Mutating a minibinder against ribonuclease VapC9

The most distinctive residue of this site on ribonuclease VapC9 is a helical lysine that the binder holds in two ways, with hydrophobic side chains laid against it and with hydrogen bonds from the binder's backbone. The binder is a helical miniprotein of 64 residues.

Target sequence: MAFNRIWGDKIHKTVILDSNAILMFFEFSIDWEKELSRLLGGYHLVVPTAVIQELRILATRNKGQKKAAAALKLIGKYDTISQEANTADEALMKIAEKTQGIVVTNDIELRDRLKNRGFPVIFLRGKKKLVLDE

Starting binder: QEELDFESLVYAIFMFLRRRGKSGEEILEILDSMDDEEMRRLFRKHYDEMRRLLREFEEEAEGQ

Here is the predicted structure of the unmutated complex.
């Protein structure tokens, strides 16, 4: 509750990062902070602990481990949020509801689920631009 | 050197190559071709710049 009031006021949107979005930002060298400012004005980024755990698992694999390692370092500068849930996707949806925040993801199934529940989504188009889909 | 964790090492190299104009895809390909000793050697070769990049990151993380 206190976290939500600090980050959920009218001038700052809560932006919730999914693991695939973070990884794509490295792959395509996207200035996501500039893009988020363009779309939203004031915002703050949060990373769910479930997303951090997914990245830690990816960092143990042979393929993609260095991308995951770089992502883990980068997101250490952002606030984290814990949410009890059975899956990372469920955690993201609960956080979006609690914070009235916007999930960033390019996972088509997750995008569809968020949209079907009336939640806005940010996704990457054309390797360069973030798009807000309300 | 031996105090620098893997995540910081990889991040520093990523930013180092990015400042030289390489795309994220190129950088990831280069990193995937390097073993740990090669990465640490590159870090040592460009120590001052690599440390500066990590310090800049830490300053951003403190909310500056």
């Amino acid at each position: 509750m206190a976290f939500n009031r600090i980050w959920g006021d009218k001038i700052h949107k809560t932006v919730i990062l999914d693991s695939n979005a973070i990884l794509m930002f490295f792959e395509f060298s996207i200035d996501w902070e500039k893009e988020l400012s363009r779309l939203l004005g004031g915002y703050h980024l949060v990373v769910p602990t479930a997303v951090i755990q997914e990245l830690r698992i990816l960092a143990t694999r042979n393929k993609g481990q260095k991308k995951a390692a770089a992502a883990l370092k980068l997101i250490g500068k952002y606030d984290t949020i814990s949410q009890e849930a059975n899956t990372a996707d469920e955690a993201l949806m609960k956080i979006a509801e609690k914070t009235q925040g916007i999930v960033v993801t390019n996972d088509i199934e997750l995008r569809d689920r968020l949209k079907n529940r009336g939640f806005p989504v940010i996704f990457l188009r054309g390797k360069k631009k973030l798009v807000l889909d309300e | 050197q031996e105090e620098l964790d893997f995540e910081s090492l990889v991040y520093a190299i990523f930013m180092f190559l990015r400042r030289r104009g390489k795309s994220g895809e190129e950088i990831l390909e280069i990193l995937d071709s390097m073993d740990d000793e090669e990465m640490r050697r590159l870090f040592r070769k460009h120590y001052d710049e690599m440390r500066r990049l990590l310090r800049e990151f830490e300053e951003e993380a403190e909310g500056q």

Every structure and binding outcome here is a computed prediction, and none comes from an experiment.

That lysine is target K66, surrounded by binder F6, V10, L31, M34 and M39. The binder's first helix also runs past target A69, L72 and K73, its fourth meets target K73, L74 and K77, and its second sits beside target E27, F28 and S29. Each mutant is made from, and compared with, the best design so far, which I call the template.

1. Given R18M, the mutant is expected to match the template in binding. Binder R18, in the first helix, rests against S29 in a target loop, and methionine does the same. The positive charge seems dispensable in this setting, where another long, flexible side chain can supply the contact. The template keeps R18.

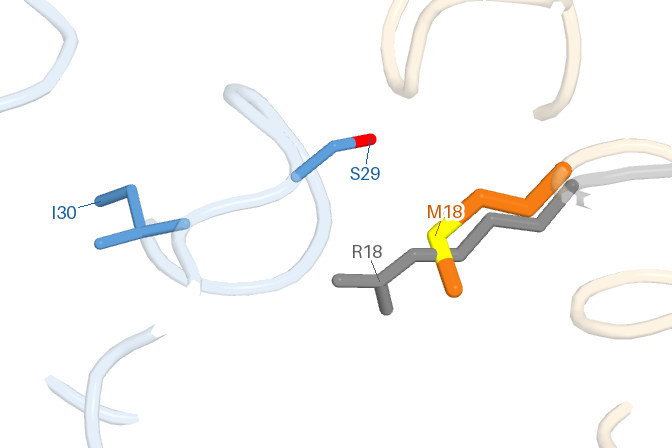
R18M beside target S29 and I30, with the old side chain in gray, the new one in orange and the target's residues in blue. Only one of the repeated predictions is pictured each time, with dashes for its possible hydrogen bonds; the discussion ignores those that don't recur across predictions.

2. F57A appears detrimental to predicted binding. From the fourth helix, binder F57 lies across target K73, L74 and K77, whereas alanine makes no lasting contact. Lysines have long hydrocarbon stems, and together with the leucine they probably offer a greasy surface that a ring can cover and a methyl group cannot reach. F57 stays.

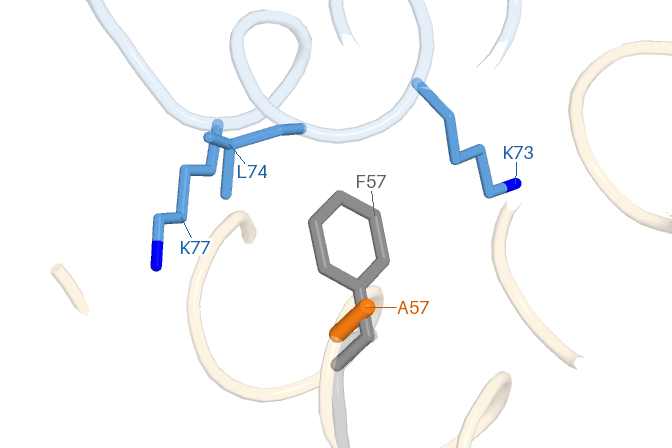
F57A with target K73, L74 and K77.

3. The modeled complex suggests that S8Y greatly loosens binding relative to the template. Binder S8, in the first helix, hydrogen bonds to target K73. With tyrosine there, the binder cannot be placed reliably on the target, so there are no new contacts to read. Both residues carry a hydroxyl, and my guess is that the ring is too bulky for this spot. The mutation is dropped.

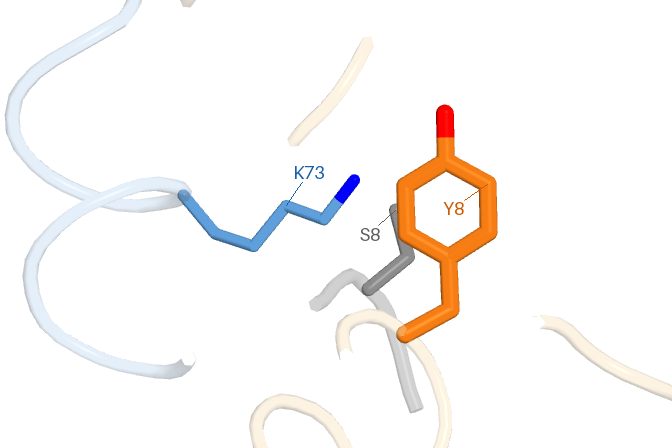
S8Y next to target K73.

4. Given F6Y and V10Y, the mutant is expected to fall far short of the template. In the first helix, binder F6 touches target Q65, K66 and A69, while binder V10 leans on the same K66. The double mutant has no trustworthy docked position. Extra bulk and buried hydroxyls may disturb the fit around the lysine, but the two mutations cannot be judged separately, and neither is kept.

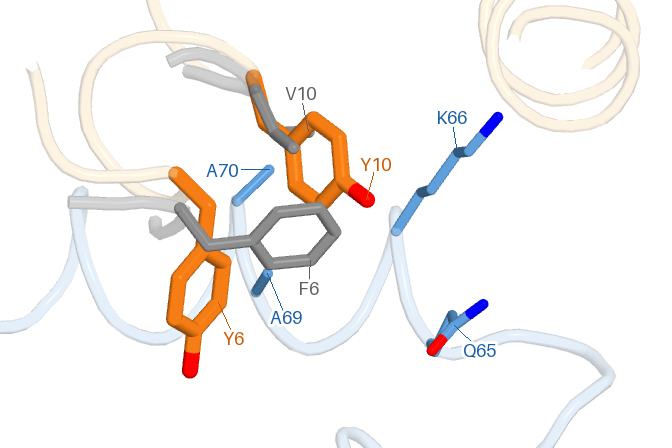
F6Y and V10Y with target Q65, K66, A69 and A70.

5. L28G appears to hurt binding in the model. Binder L28, in the second helix, sits against target E27 and K67, bridging two segments of the site. Glycine loses both contacts, and binder E25 also comes away from target F28. The missing side chain is a likely cause, and glycine's flexibility may unsettle the helix too. L28 stays.

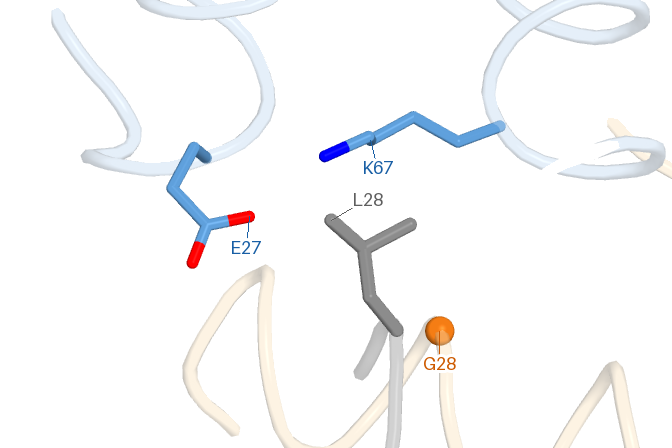
L28G with target E27 and K67.

6. The modeled complex suggests that F43Y and E62A together tighten binding. Binder position 43 is in the third helix and 62 in the fourth, and neither has a stable contact with the target before or after, so the contacts do not explain the gain. An effect on the binder's own fold is possible, though neither mutation can be credited alone. Both go into the new template.

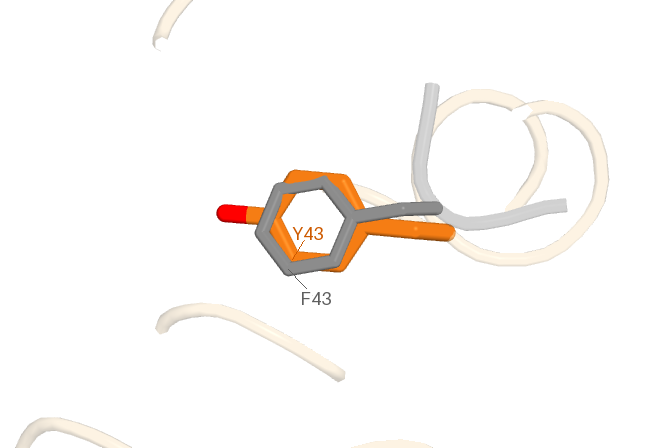
F43Y, with no target residue near enough to be drawn.

7. Given F14Y, the mutant is expected to surpass the template in binding. Binder F14, in the first helix, lies against target F26. Tyrosine preserves that aromatic contact and adds a hydrogen bond to the F26 backbone. Nearby, binder V10 picks up target A69, and binder Y11 trades target L74 for F26. The gain plausibly comes from giving the new hydroxyl a partner without sacrificing the ring's packing. F14Y is carried forward in the template.

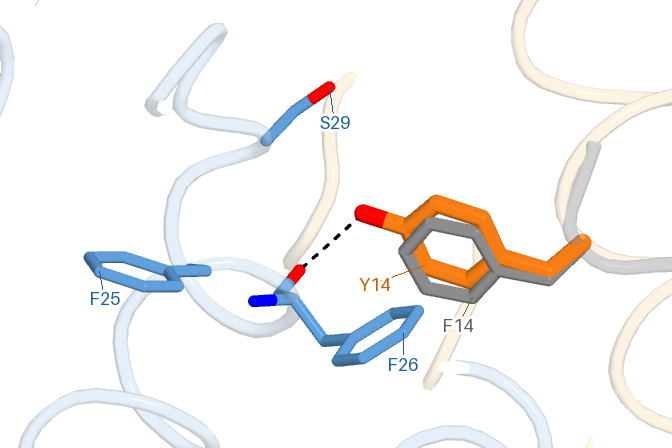
F14Y with target F25, F26 and S29.

8. E29D appears inconsequential for predicted binding. Binder E29, in the second helix, has no persistent contact with the target, and neither does the shorter aspartate. Binder Y11 regains target L74, with no evident benefit. A tie is reasonable for a swap that conserves charge outside the interface, and the template keeps E29.

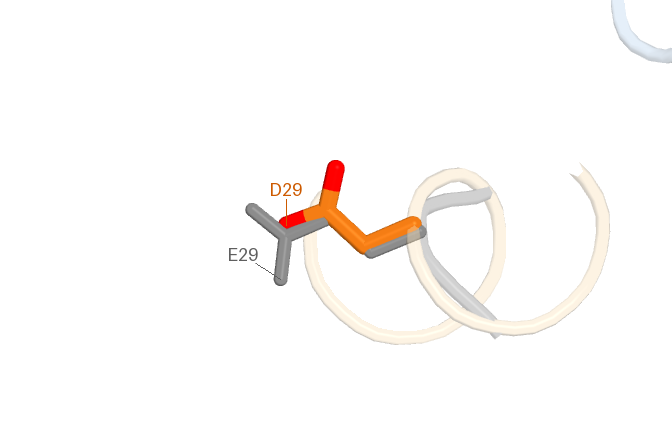
E29D, with no target residue within drawing range.

9. The modeled complex suggests that F6L with L31A loosens binding sharply. Where binder F6 reaches target Q65, K66 and A69, leucine reaches only A69. In the second helix, binder A31 retains the backbone hydrogen bond to target K66 but gives up the packing that L31 provides. Both mutations strip hydrophobic cover from the same lysine, which probably explains the drop, although their shares are unknown. Both are discarded.

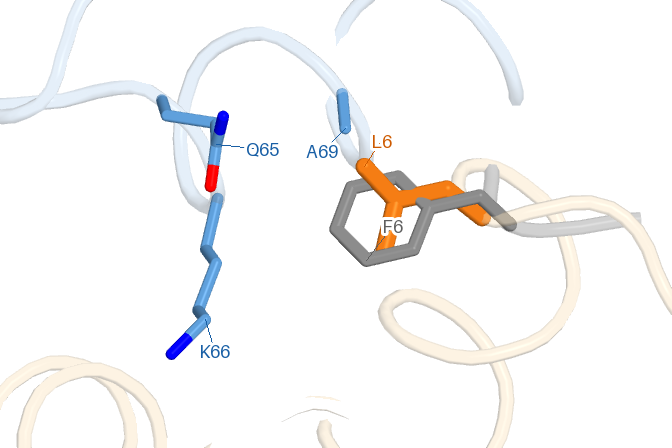
F6L with target Q65, K66 and A69.

10. Given V10A, the mutant is expected to bind about as well as the template. Binder V10 contacts target K66 and A69, while alanine contacts A70 instead. Binder Y11 shifts from target F26 to A70 and L74, and binder F6 loses target Q65. The first helix seems able to resettle around a smaller residue, with gains offsetting losses. V10 remains.

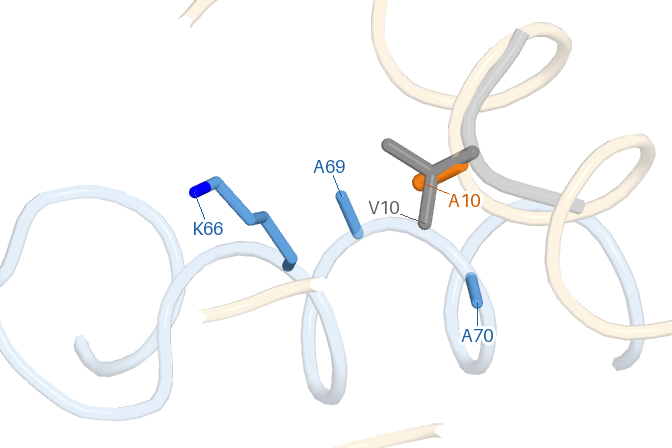
V10A with target K66, A69 and A70.

11. E7Y combined with Y14F appears detrimental to modeled binding. In the first helix, binder Y7 touches target A69 and L72 just as E7 does. Binder F14 still meets target F26 but cannot hydrogen bond to its backbone, and binder R18 loses a hydrogen bond to target S29. Since Y14F undoes the gain of mutant 7, it is the natural suspect, while the effect of E7Y alone is unknown. The template is unchanged.

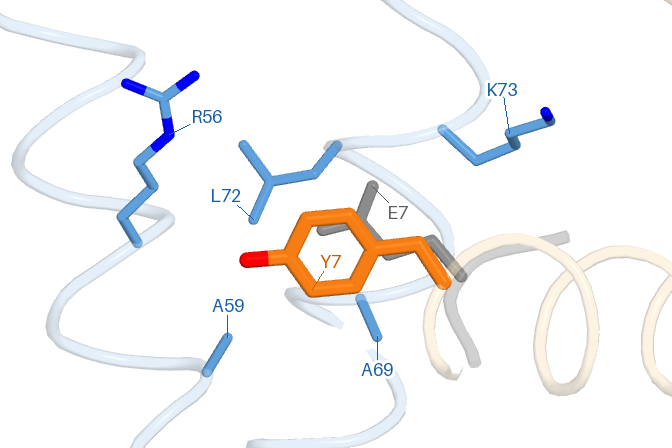
E7Y with target R56, A59, A69, L72 and K73.

12. The modeled complex suggests that E7G makes binding much weaker than the template's. Binder E7 presses against target A69 and L72, presumably through the hydrocarbon part of its side chain, whereas glycine only grazes A69, A70 and K73. Along the helix, binder F6, V10 and Y11 lose target Q65, A69 and F26, respectively. That spread suggests glycine both removes packing and disturbs how the helix sits. E7 stays.

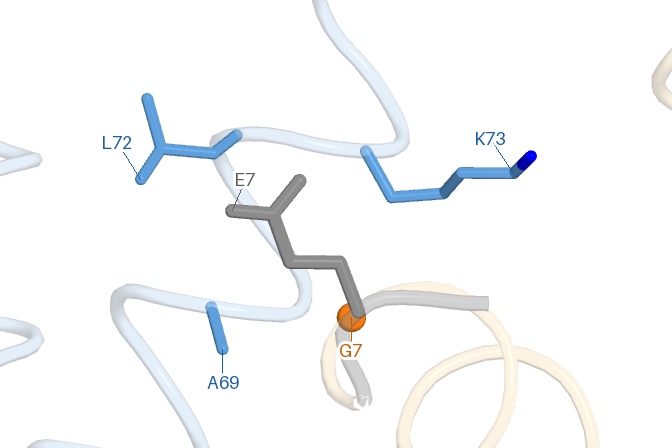
E7G with target A69, L72 and K73.

13. Given S8P and F57H, the mutant is expected to bind far less well than the template. Binder P8 still touches target K73 but lacks serine's hydrogen bond. Binder H57 keeps the contacts with target K73, L74 and K77 and adds a hydrogen bond to the K73 backbone. The contacts alone hardly explain so large a loss. Proline may distort the first helix, and histidine may be too polar for its patch, but neither is tested alone. Both are dropped.

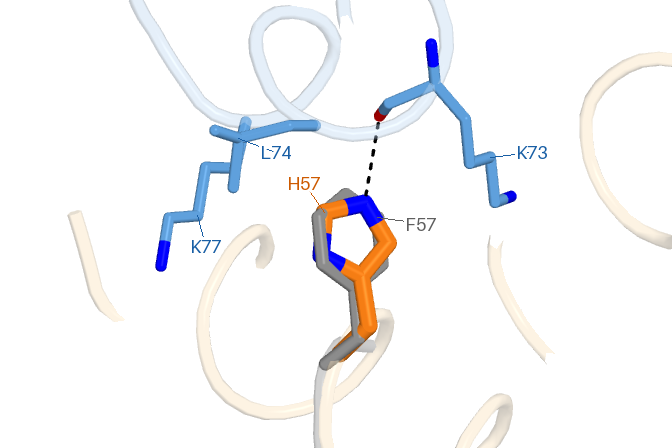
F57H with target K73, L74 and K77.

14. G24I with A61W appears severely detrimental to predicted binding. Binder G24, in the second helix, just brushes target F26, E27 and S29, and binder A61, in the fourth, rests on target K77. The mutant yields no dependable arrangement of the complex. Small residues may be what lets these helices approach the target, and either large replacement could get in the way. The template keeps G24 and A61.

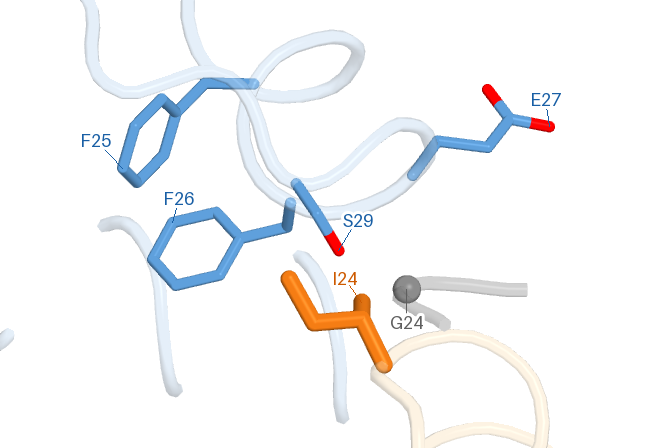
G24I with target F25, F26, E27 and S29.

15. The modeled complex suggests that E7F plus E25H loosens binding. Binder F7 retains target A69 and L72 and adds K73. In the second helix, binder H25 keeps the backbone-to-backbone hydrogen bond with target E27, but loses E25's packing against target F28 and its salt bridge to target K127. Those losses could account for the result, though an aromatic residue at position 7 may also carry a cost. Neither mutation is kept.

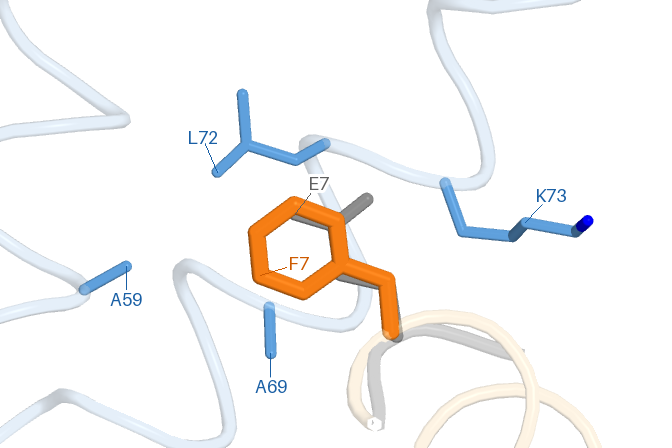
E7F with target A59, A69, L72 and K73.

16. Given E25K and E60R, the mutant is expected to equal the template in binding. Binder K25 holds on to the backbone bond with target E27 and the contact with target F28, but now puts a like charge near target K127. In the fourth helix, binder R60 exchanges E60's salt bridge to target K77 for one to target E33, and binder Q64 gains a hydrogen bond to the backbone of target L45. Either the original salt bridges matter little or the new contacts compensate. The template stands.

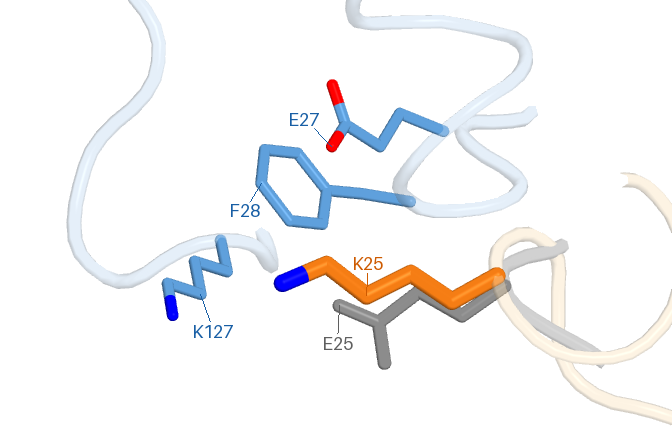
E25K with target E27, F28 and K127.

The best design overall is mutant 7, which carries F14Y, F43Y and E62A. It is predicted to bind far better than the starting binder, and its interface is modeled with confidence.

Final binder: QEELDFESLVYAIYMFLRRRGKSGEEILEILDSMDDEEMRRLYRKHYDEMRRLLREFEEEAAGQ

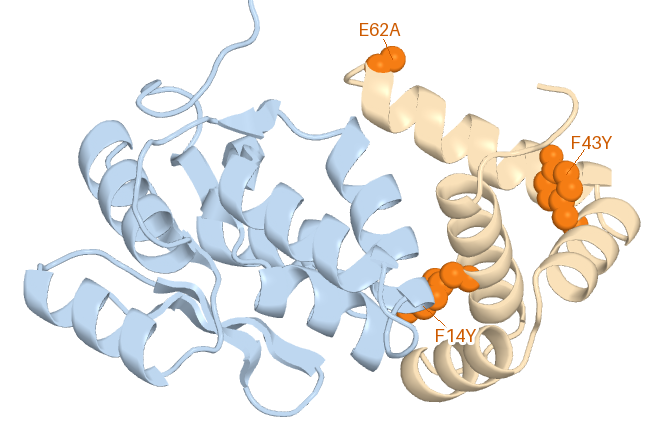
The whole final complex, with the target in pale blue, the binder in pale orange and the side chains changed by F14Y, F43Y and E62A as orange spheres.

So what does VapC9 want from a binder? Along its helix from Q65 to K77, the predictions favor hydrophobic cover for the lysines: binder F6 and L31, tested as a pair, around target K66, binder L28 against target K67 and E27, and binder F57 across target K73, L74 and K77. At target F26 they favor a tyrosine in binder position 14, which packs and hydrogen bonds at once. Binder position 7 does best with a side chain that reaches target A69 and L72, with glutamate unbeaten, and position 8 with a small serine that bonds to target K73. Binder Y43 and A62 are favored together, for reasons the interface does not reveal.

The predictions are more relaxed about charge at binder position 18, at least in the starting design, and at 25 and 60 when both are reversed together. A long side chain at 25 that still reaches target F28 may matter more than its sign, and position 10 accepts either valine or alanine. They argue against glycine at binder positions 7 and 28, alanine at 57 and tyrosine at 8. On the less certain evidence of double mutants, they also discourage proline at 8 and added bulk at 6, 10, 24 and 61.